Biochemist: The target is TsaE, a tRNA threonylcarbamoyladenosine biosynthesis protein from Gammaproteobacteria: MSEPEAFHTTTEAETLALGKKLAARLSDGGIVYLSGDLGVGKTTLVRGLLRALGFAGRVKSPSYGLIESYEVDGLAVHHLDLYRLGHGEEIAYLGLEDLIDEGTLLLIEWPERGEGWLPTADWLIHIDDHAGEGQRRIRLEANARSD

The starting binder is an antibody Fv, numbered sequentially along each chain: VH: DVQLQESGPSLVKPSQTLSLTCSVTGDSISSKQWSWIRKFPGNRLEYMGYVFKDGITVYNPSLKSRISITRDTSKNQYYLDLNSVTTEDTATYYCANLRRHYWGQGTLVTVSA VL: DIVLTQSPATLSVTPGNSVSLSCRASQSVNGFLHWYQQKSHESPRLLIKYASTRLSGIPSRFRGRGRGTRFRLSINSVETEDFGMYFCQQDFERPPTFGGGTKLEIK

Folding the sequences together gives this model.
């Protein structure tokens, strides 16, 4: 059984730096669910991860387009933000199976909006401000659930 | 090029632990995730479990109390232990990386008194 | 677990003819369905990933299609090298599961 690894950050810079730690785990690809309330730092963590993987360009939020895609040294990275998803079945029209390859990293914010329509994640990240204003608790776990 | 090679006993007695080794060449096992898959007589395939890059494991629930997947990064090997075997565990065992489509050659393990 | 049911269990064909193999899932796997070939004494070989995408080096006579619960692998103008076992596999939900296989044999 895996035990969740927990991190605490107090600044945006610290959240960016956490993305670097995750890069080593995710450089071979996989599916990551990022959960947490609006504004807790999910996109900042994604920016840090992309930088650590070697992406040098501007990292954009996929707000209205749902997906922003990047390529870094043969790793395709698709950043999804499902916050504005109307219905889960809209995911079928995103064509995720057309995007995923052996060198694909799929980063999904607000995965609960797509419940029933998303493939099982390899990694689960939850961010909350449980430690008070300005502080974040980030819990990282390999998805060890078999269901 | 990445190559996977299974090794271990071909015969195991009931109630014993089945132990197999996968030797990996052409890549570091700490850079990828690795799995065990078995094929029963009659061609039924079963995913057994994975070990991730950081050593965390995910097992098929049908095996959860009997299976252990471990690794030794200094030897570039990962291992399968399956406890308390019965004749129903007779199968060809493969080491694999399903994401990269690597498969070993497979090794037949017979469980018999 | 998601059960994959393949049919027929055995398919006898004369080289040059075309065949279609079926895989049915017990619940939707969307497009997360893959096709393997396995010849005697060999490891499984992935042919089609994500329902319809051929891997590099796989002949164009192999074509996959389907979504949800029903999938097909077509082989146009079967060649003698195509005989063997064919398995579908899903990785939409854990654990990944495999179909029972279809044996393609010479008529």
């Amino acid at each position: 059984m895996s035990e969740p690894e927990a991190f605490h950050t107090t600044t945006e810079a610290e959240t960016l730096a956490l993305g670097k730690k995750l890069a080593a785990r995710l450089s071979d690809g996989g599916i990551v669910y990022l959960s947490g309330d609006l504004g807790v730092g999910k996109t900042t963590l994604v920016r840090g991860l992309l930088r650590a993987l070697g992406f040098a360009g501007r990292v954009k939020s996929p707000s209205y387009g749902l997906i922003e895609s990047y390529e870094v040294d043969g790793l395709a990275v698709h950043h999804l933000d499902l916050y504005r998803l109307g219905h889960g079945e809209e995911i079928a029209y995103l064509g995720l199976e057309d995007l995923i390859d052996e060198g694909t990293l799929l980063l999904i914010e607000w995965p609960e909006r797509g419940e029933g329509w998303l493939p099982t994640a390899d990694w689960l990240i939850h961010i909350d401000d449980h430690a008070g204003e300005g502080q974040r608790r980030i819990r990282l776990e390999a998805n060890a659930r078999s269901d | 090029d990445v190559q996977l090679q299974e090794s271990g006993p071909s015969l195991v007695k009931p109630s014993q632990t089945l132990s197999l080794t996968c030797s990996v060449t052409g890549d570091s096992i700490s850079s990828k995730q690795w799995s065990w898959i078995r094929k029963f007589p009659g061609n039924r395939l079963e995913y057994m479990g994975y070990v991730f890059k950081d050593g965390i494991t995910v097992y098929n629930p049908s095996l959860k109390s009997r299976i252990s997947i471990t690794r030794d990064t200094s030897k570039n090997q990962y291992y399968l232990d399956l406890n308390s075997v019965t004749t129903e565990d007779t199968a060809t065992y493969y080491c694999a990386n399903l994401r990269r489509h690597y498969w070993g050659q497979g090794t037949l393990v017979t469980v018999s008194a | 677990d998601i059960v994959l049911t393949q049919s027929p269990a055995t398919l006898s064909v004369t080289p040059g003819n075309s065949v279609s193999l079926s895989c049915r899932a017990s619940q939707s796997v969307n497009g997360f369905l893959h096709w393997y070939q396995q010849k005697s004494h060999e490891s499984p070989r992935l042919l089609i990933k994500y329902a319809s995408t051929r891997l590099s080096g796989i002949p164009s006579r192999f074509r996959g299609r389907g979504r949800g619960t029903r999938f097909r692998l077509s082989i146009n103008s079967v060649e003698t090298e195509d005989f063997g076992m064919y398995f579908c596999q899903q990785d939409f939900e854990r654990p990944p599961t495999f179909g029972g296989g279809t044996k393609l044999e010479i008529k």

Where does it sit?

Structural biologist: Across an acidic patch (target D28, E97, D101 and E102), a largely hydrophobic stretch from W117 to W123, and the C-terminal region. The structures and binding effects, however plausible, are computed rather than measured.

Biochemist: In the first trial, does heavy-chain R100K make the complex more or less stable?

Structural biologist: Far less stable, by prediction. In CDR-H3, R100 forms a salt bridge with target D28 and lies against E102. The variant has no reliable pose. Lysine keeps the charge, so arginine's reach and broad guanidinium group may matter.

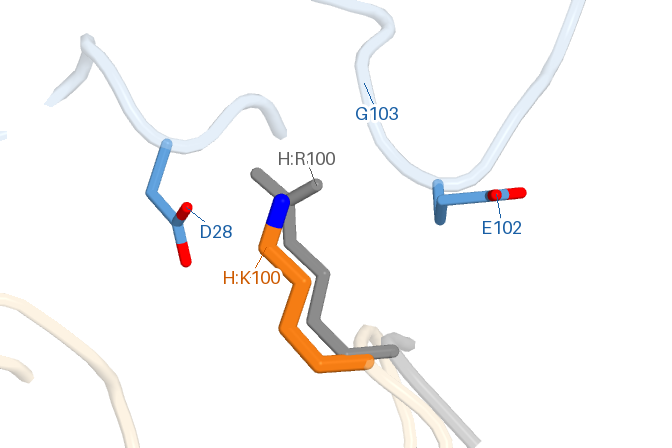
Heavy-chain R100K near target D28, E102 and G103, with the old side chain gray, the new one orange and the target's residues blue. Throughout, dashed lines are the polar contacts of just the one model drawn; a bond that most other predictions lack is treated as absent in the text.

Biochemist: Is heavy-chain I56E better, worse or a tie?

Structural biologist: Much worse, as modelled. I56, in CDR-H2, rests against target S2 and A142. Glutamate's placement is uncertain, but burying a charge beside alanine would plausibly be costly.

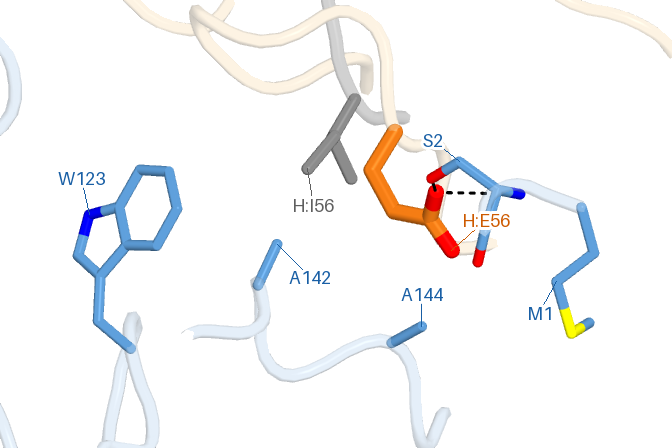
Heavy-chain I56E near target S2, W123 and A142.

Biochemist: What does light-chain F92N do to binding?

Structural biologist: It is predicted to impair it severely. F92, in CDR-L3, covers target W117, L118 and P119 while its backbone hydrogen-bonds to T120. No convincing pose emerges with asparagine, which is probably too small and polar for that surface.

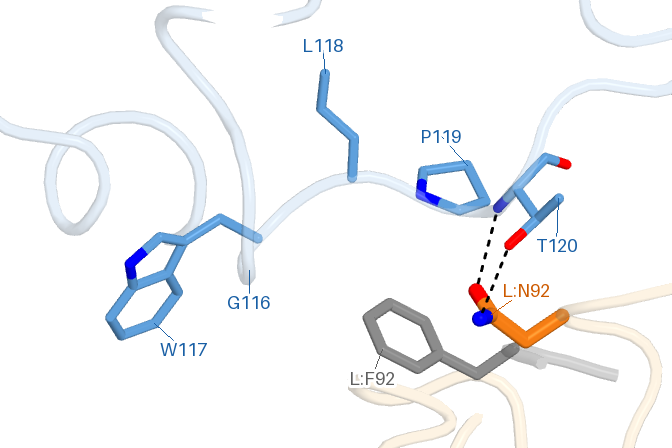
Light-chain F92N beside target W117, L118, P119 and T120.

Biochemist: Should light-chain G31V keep, gain or lose binding?

Structural biologist: It is expected to lose a great deal. G31, in CDR-L1, only grazes target E97, and the variant cannot be placed reliably. So light a contact explains little; perhaps the loop needs glycine's small size or backbone freedom.

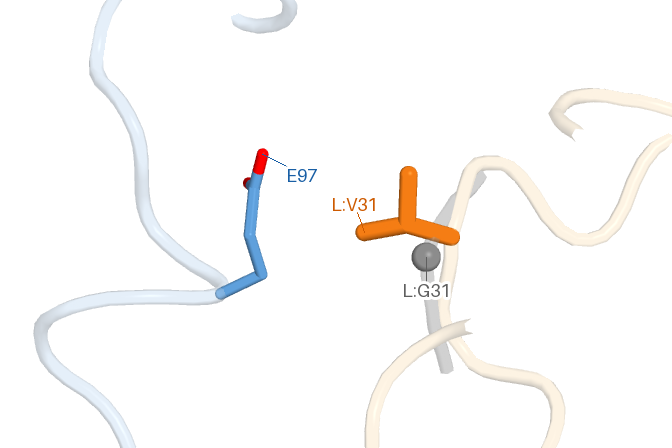
Light-chain G31V beside target E97.

Biochemist: Does heavy-chain S31F + light-chain G31P improve recognition?

Structural biologist: No, predicted recognition worsens sharply, with no dependable pose. Heavy-chain S31, in CDR-H1, originally just brushes target D28, as the glycine does E97. The bulky ring or the rigid proline could be responsible.

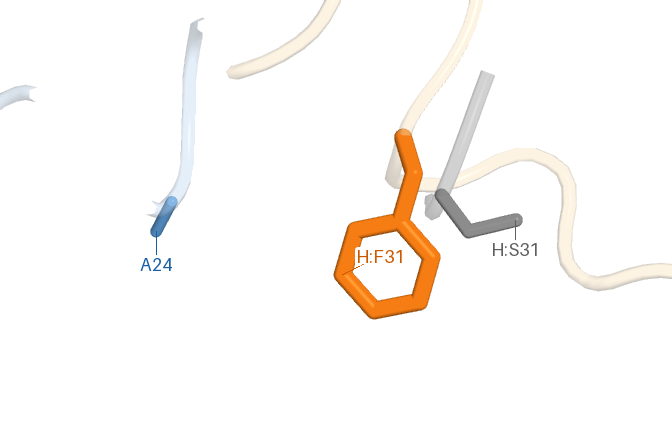
Heavy-chain S31F near target A24, with the variant laid onto the earlier design's pose.

Biochemist: How stable is the complex with heavy-chain I56L?

Structural biologist: Much less stable, by computation, and its geometry is uncertain. Leucine is as hydrophobic as isoleucine, so together with the glutamate result this suggests that shape matters against target S2 and A142.

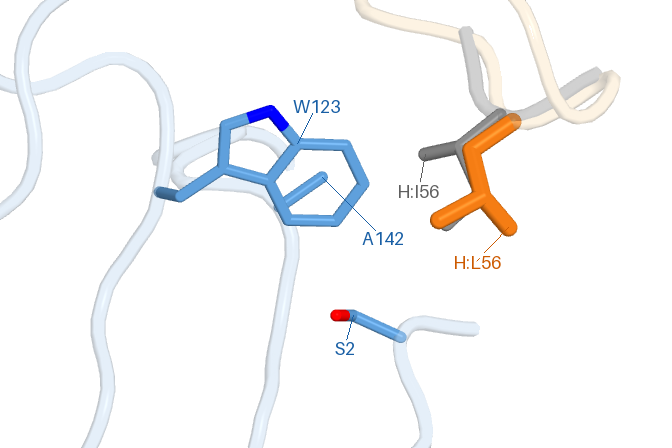
Heavy-chain I56L near target S2, W123 and A142.

Biochemist: How would you rate light-chain Y50D?

Structural biologist: Worse, in the prediction. Y50, in CDR-L2, lays its ring against target E97 and I100. The variant has no trustworthy pose, but aspartate presumably sacrifices that packing and brings negative charge to an acidic patch.

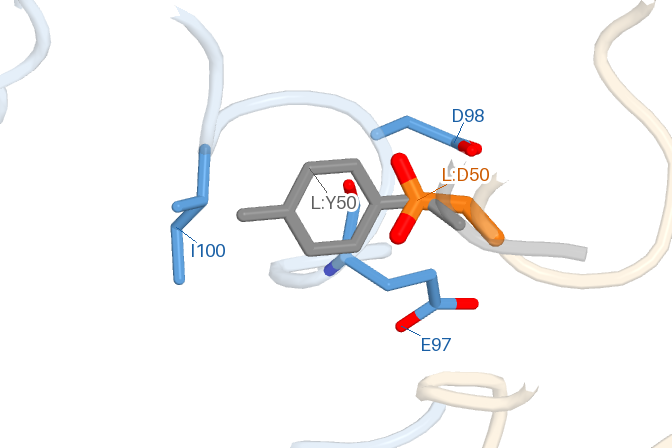
Light-chain Y50D near target E97, D98 and I100.

Biochemist: What is the effect of heavy-chain T57V + light-chain F92M?

Structural biologist: Modelled binding is impaired, and the pose is unresolved. T57, in CDR-H2, hardly meets target A144, whereas F92 spans W117 to P119. Flexible methionine may replace the ring poorly, though valine could also contribute.

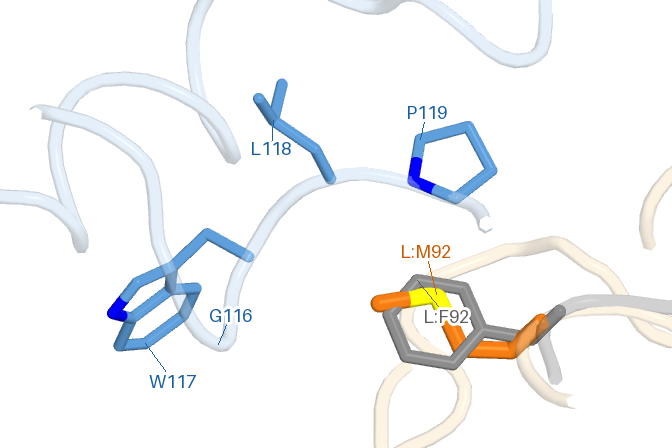
Light-chain F92M beside target W117, L118 and P119.

Biochemist: Is heavy-chain K53V + light-chain N30H likely to gain or lose binding?

Structural biologist: It is predicted to gain, and becomes the current lead. In CDR-H2, K53 hydrogen-bonds to target S27 and the A24 backbone and leans on R25; valine gives those up for hydrophobic contact with W123. In CDR-L1, N30 hydrogen-bonds to the target W117 backbone; histidine bonds to the G116 backbone instead and rests against W117. Light-chain K49 loses its salt bridge to target E102. Added packing on the tryptophans may outweigh the losses, but neither mutation can be credited alone.

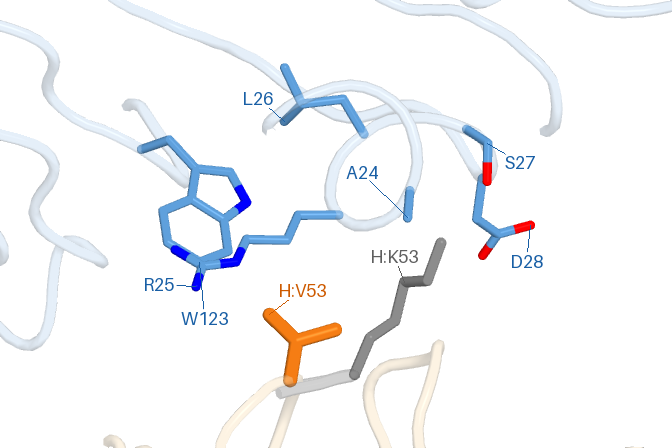
Heavy-chain K53V near target A24, R25, S27 and W123.

Biochemist: On that lead, does heavy-chain S31R + light-chain Y50F help recognition?

Structural biologist: Yes, computed recognition improves, and both are carried forward. Where serine skims target D28, arginine lies along it and hydrogen-bonds to S27 and the A24 backbone, the partners heavy-chain K53 once had. Phenylalanine keeps tyrosine's packing on target E97 and I100. Heavy-chain Q33 gains a hydrogen bond to target D122, while heavy-chain K32 loses its packing on D28 and R100 its salt bridge there. Arginine's new bonds are a plausible cause, though the mutations arrive together.

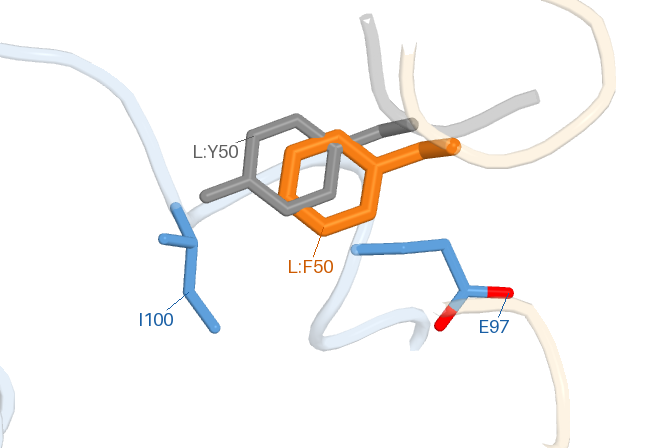
Light-chain Y50F against target E97 and I100.

Biochemist: Would heavy-chain R31W raise or lower stability?

Structural biologist: Predicted stability falls. Tryptophan settles against target A24 and R25 but loses arginine's hydrogen bonds and its contact with D28. Heavy-chain K32 and R100 recover their D28 contacts, apparently without compensating. This polar corner seems to prefer bonding to bulk.

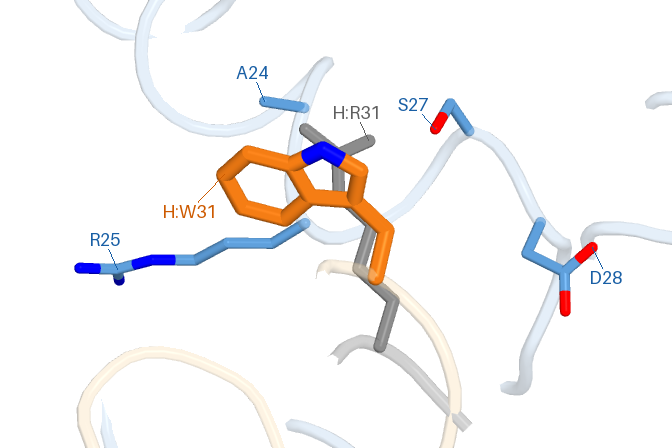
Heavy-chain R31W near target A24, R25, S27 and D28.

Biochemist: Better, worse or a tie for light-chain F50Y + R94Q?

Structural biologist: Worse than the current lead, as modelled. Either ring at position 50 contacts target E97 and I100. In CDR-L3, R94 touches target T120 and S146 and hydrogen-bonds to the N143 and R145 backbones; glutamine engages only T120. Heavy-chain contacts also shift, with P61 leaving target S146. Losing hold of the C-terminal region is the likelier cause, but the restored hydroxyl may contribute.

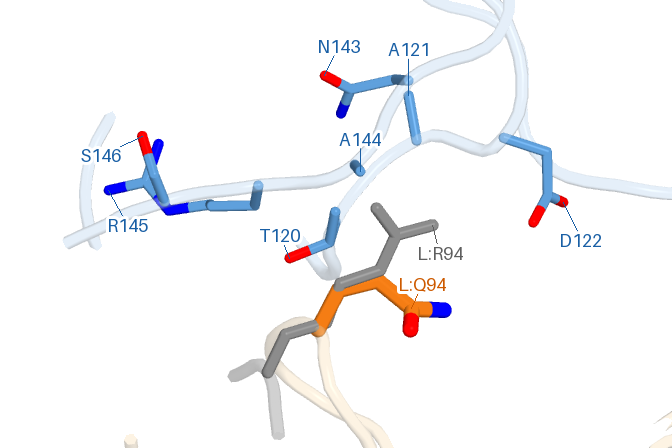
Light-chain R94Q near target T120, N143, R145 and S146.

Biochemist: How does heavy-chain F52L + light-chain P95Q affect binding?

Structural biologist: The prediction is weaker binding. In CDR-H2, F52 now sits against target W123; leucine touches A142 instead, and heavy-chain V53 also loses W123. P95, in CDR-L3, grazes target S146, while glutamine finds no lasting partner. Either lost tryptophan packing or a loosened loop could explain it.

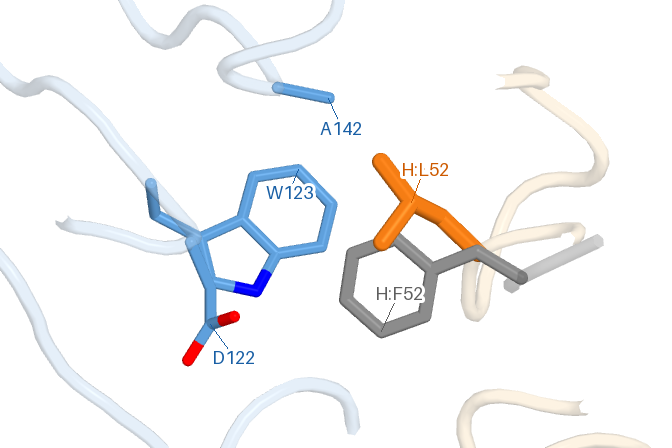
Heavy-chain F52L near target D122, W123 and A142.

Biochemist: Do you expect light-chain E93R to keep, gain or lose binding?

Structural biologist: It is expected to gain, so it joins the current lead. In CDR-L3, glutamate scarcely reaches target T120. Arginine hydrogen-bonds to the L118 backbone and lies against D147, and neighbouring light-chain R94 adds a backbone hydrogen bond to D147. A long, positive donor probably suits a carbonyl and an acidic terminus better than glutamate does.

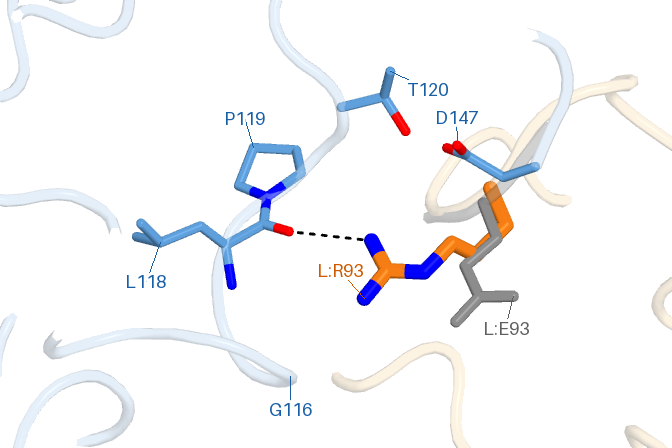
Light-chain E93R near target L118, T120 and D147.

Biochemist: Is the target recognized better with light-chain H30R?

Structural biologist: No, predicted recognition is far worse. Arginine still touches target W117 and reaches A92, but loses histidine's hydrogen bond to the G116 backbone. Asparagine also bonds to this loop's backbone, so a compact donor may fit best, although the contacts hardly explain so large a drop.

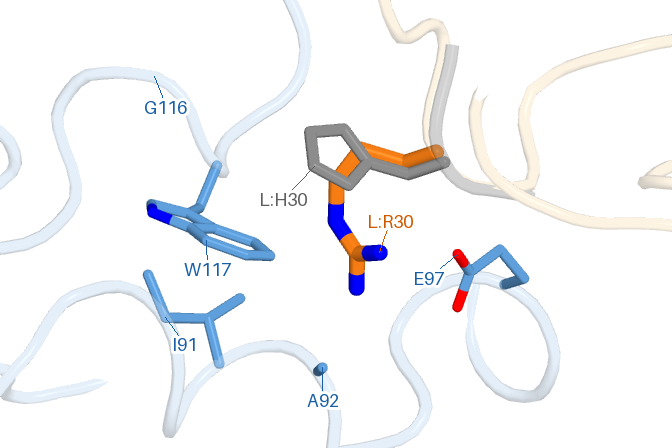
Light-chain H30R near target A92, G116 and W117.

Biochemist: Which design is best overall?

Structural biologist: The one with heavy-chain S31R + K53V and light-chain N30H + Y50F + E93R. It has a confidently modelled interface and far better predicted binding than the start.

Its sequence is: VH: DVQLQESGPSLVKPSQTLSLTCSVTGDSISRKQWSWIRKFPGNRLEYMGYVFVDGITVYNPSLKSRISITRDTSKNQYYLDLNSVTTEDTATYYCANLRRHYWGQGTLVTVSA VL: DIVLTQSPATLSVTPGNSVSLSCRASQSVHGFLHWYQQKSHESPRLLIKFASTRLSGIPSRFRGRGRGTRFRLSINSVETEDFGMYFCQQDFRRPPTFGGGTKLEIK

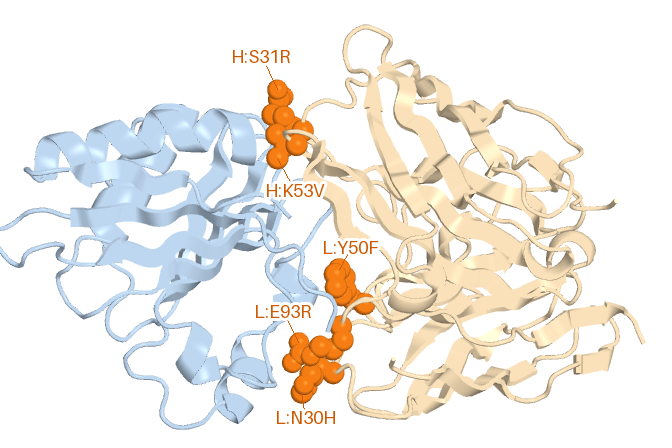
The whole final complex, with the target pale blue, the binder pale orange and side chains that differ from the start as orange spheres.

Biochemist: What does this target want from a binder?

Structural biologist: The predictions favor positive, hydrogen-bonding side chains around a closely fitted hydrophobic centre. Heavy-chain R31 and R100 serve the target's D28 region, and light-chain R93 and R94 hold its backbone and C-terminus. Salt bridges from heavy-chain K32, D54 and R99 and light-chain K49 and R67 persist, though untested by mutation.

For packing, they favor light-chain F92 on target W117 to P119, an aromatic ring at light-chain 50 on E97 and I100, and heavy-chain I56 on A142. Heavy-chain F52 and V53 on target W123, and light-chain H30 by G116, also fit, with support from paired mutations.

They disfavor acids at heavy-chain 56 or light-chain 50 and 93, tryptophan at heavy-chain 31, arginine at light-chain 30, and replacing light-chain G31. Even conservative swaps such as heavy-chain R100K and I56L are predicted to be costly, so shape appears to count alongside charge and hydrophobicity.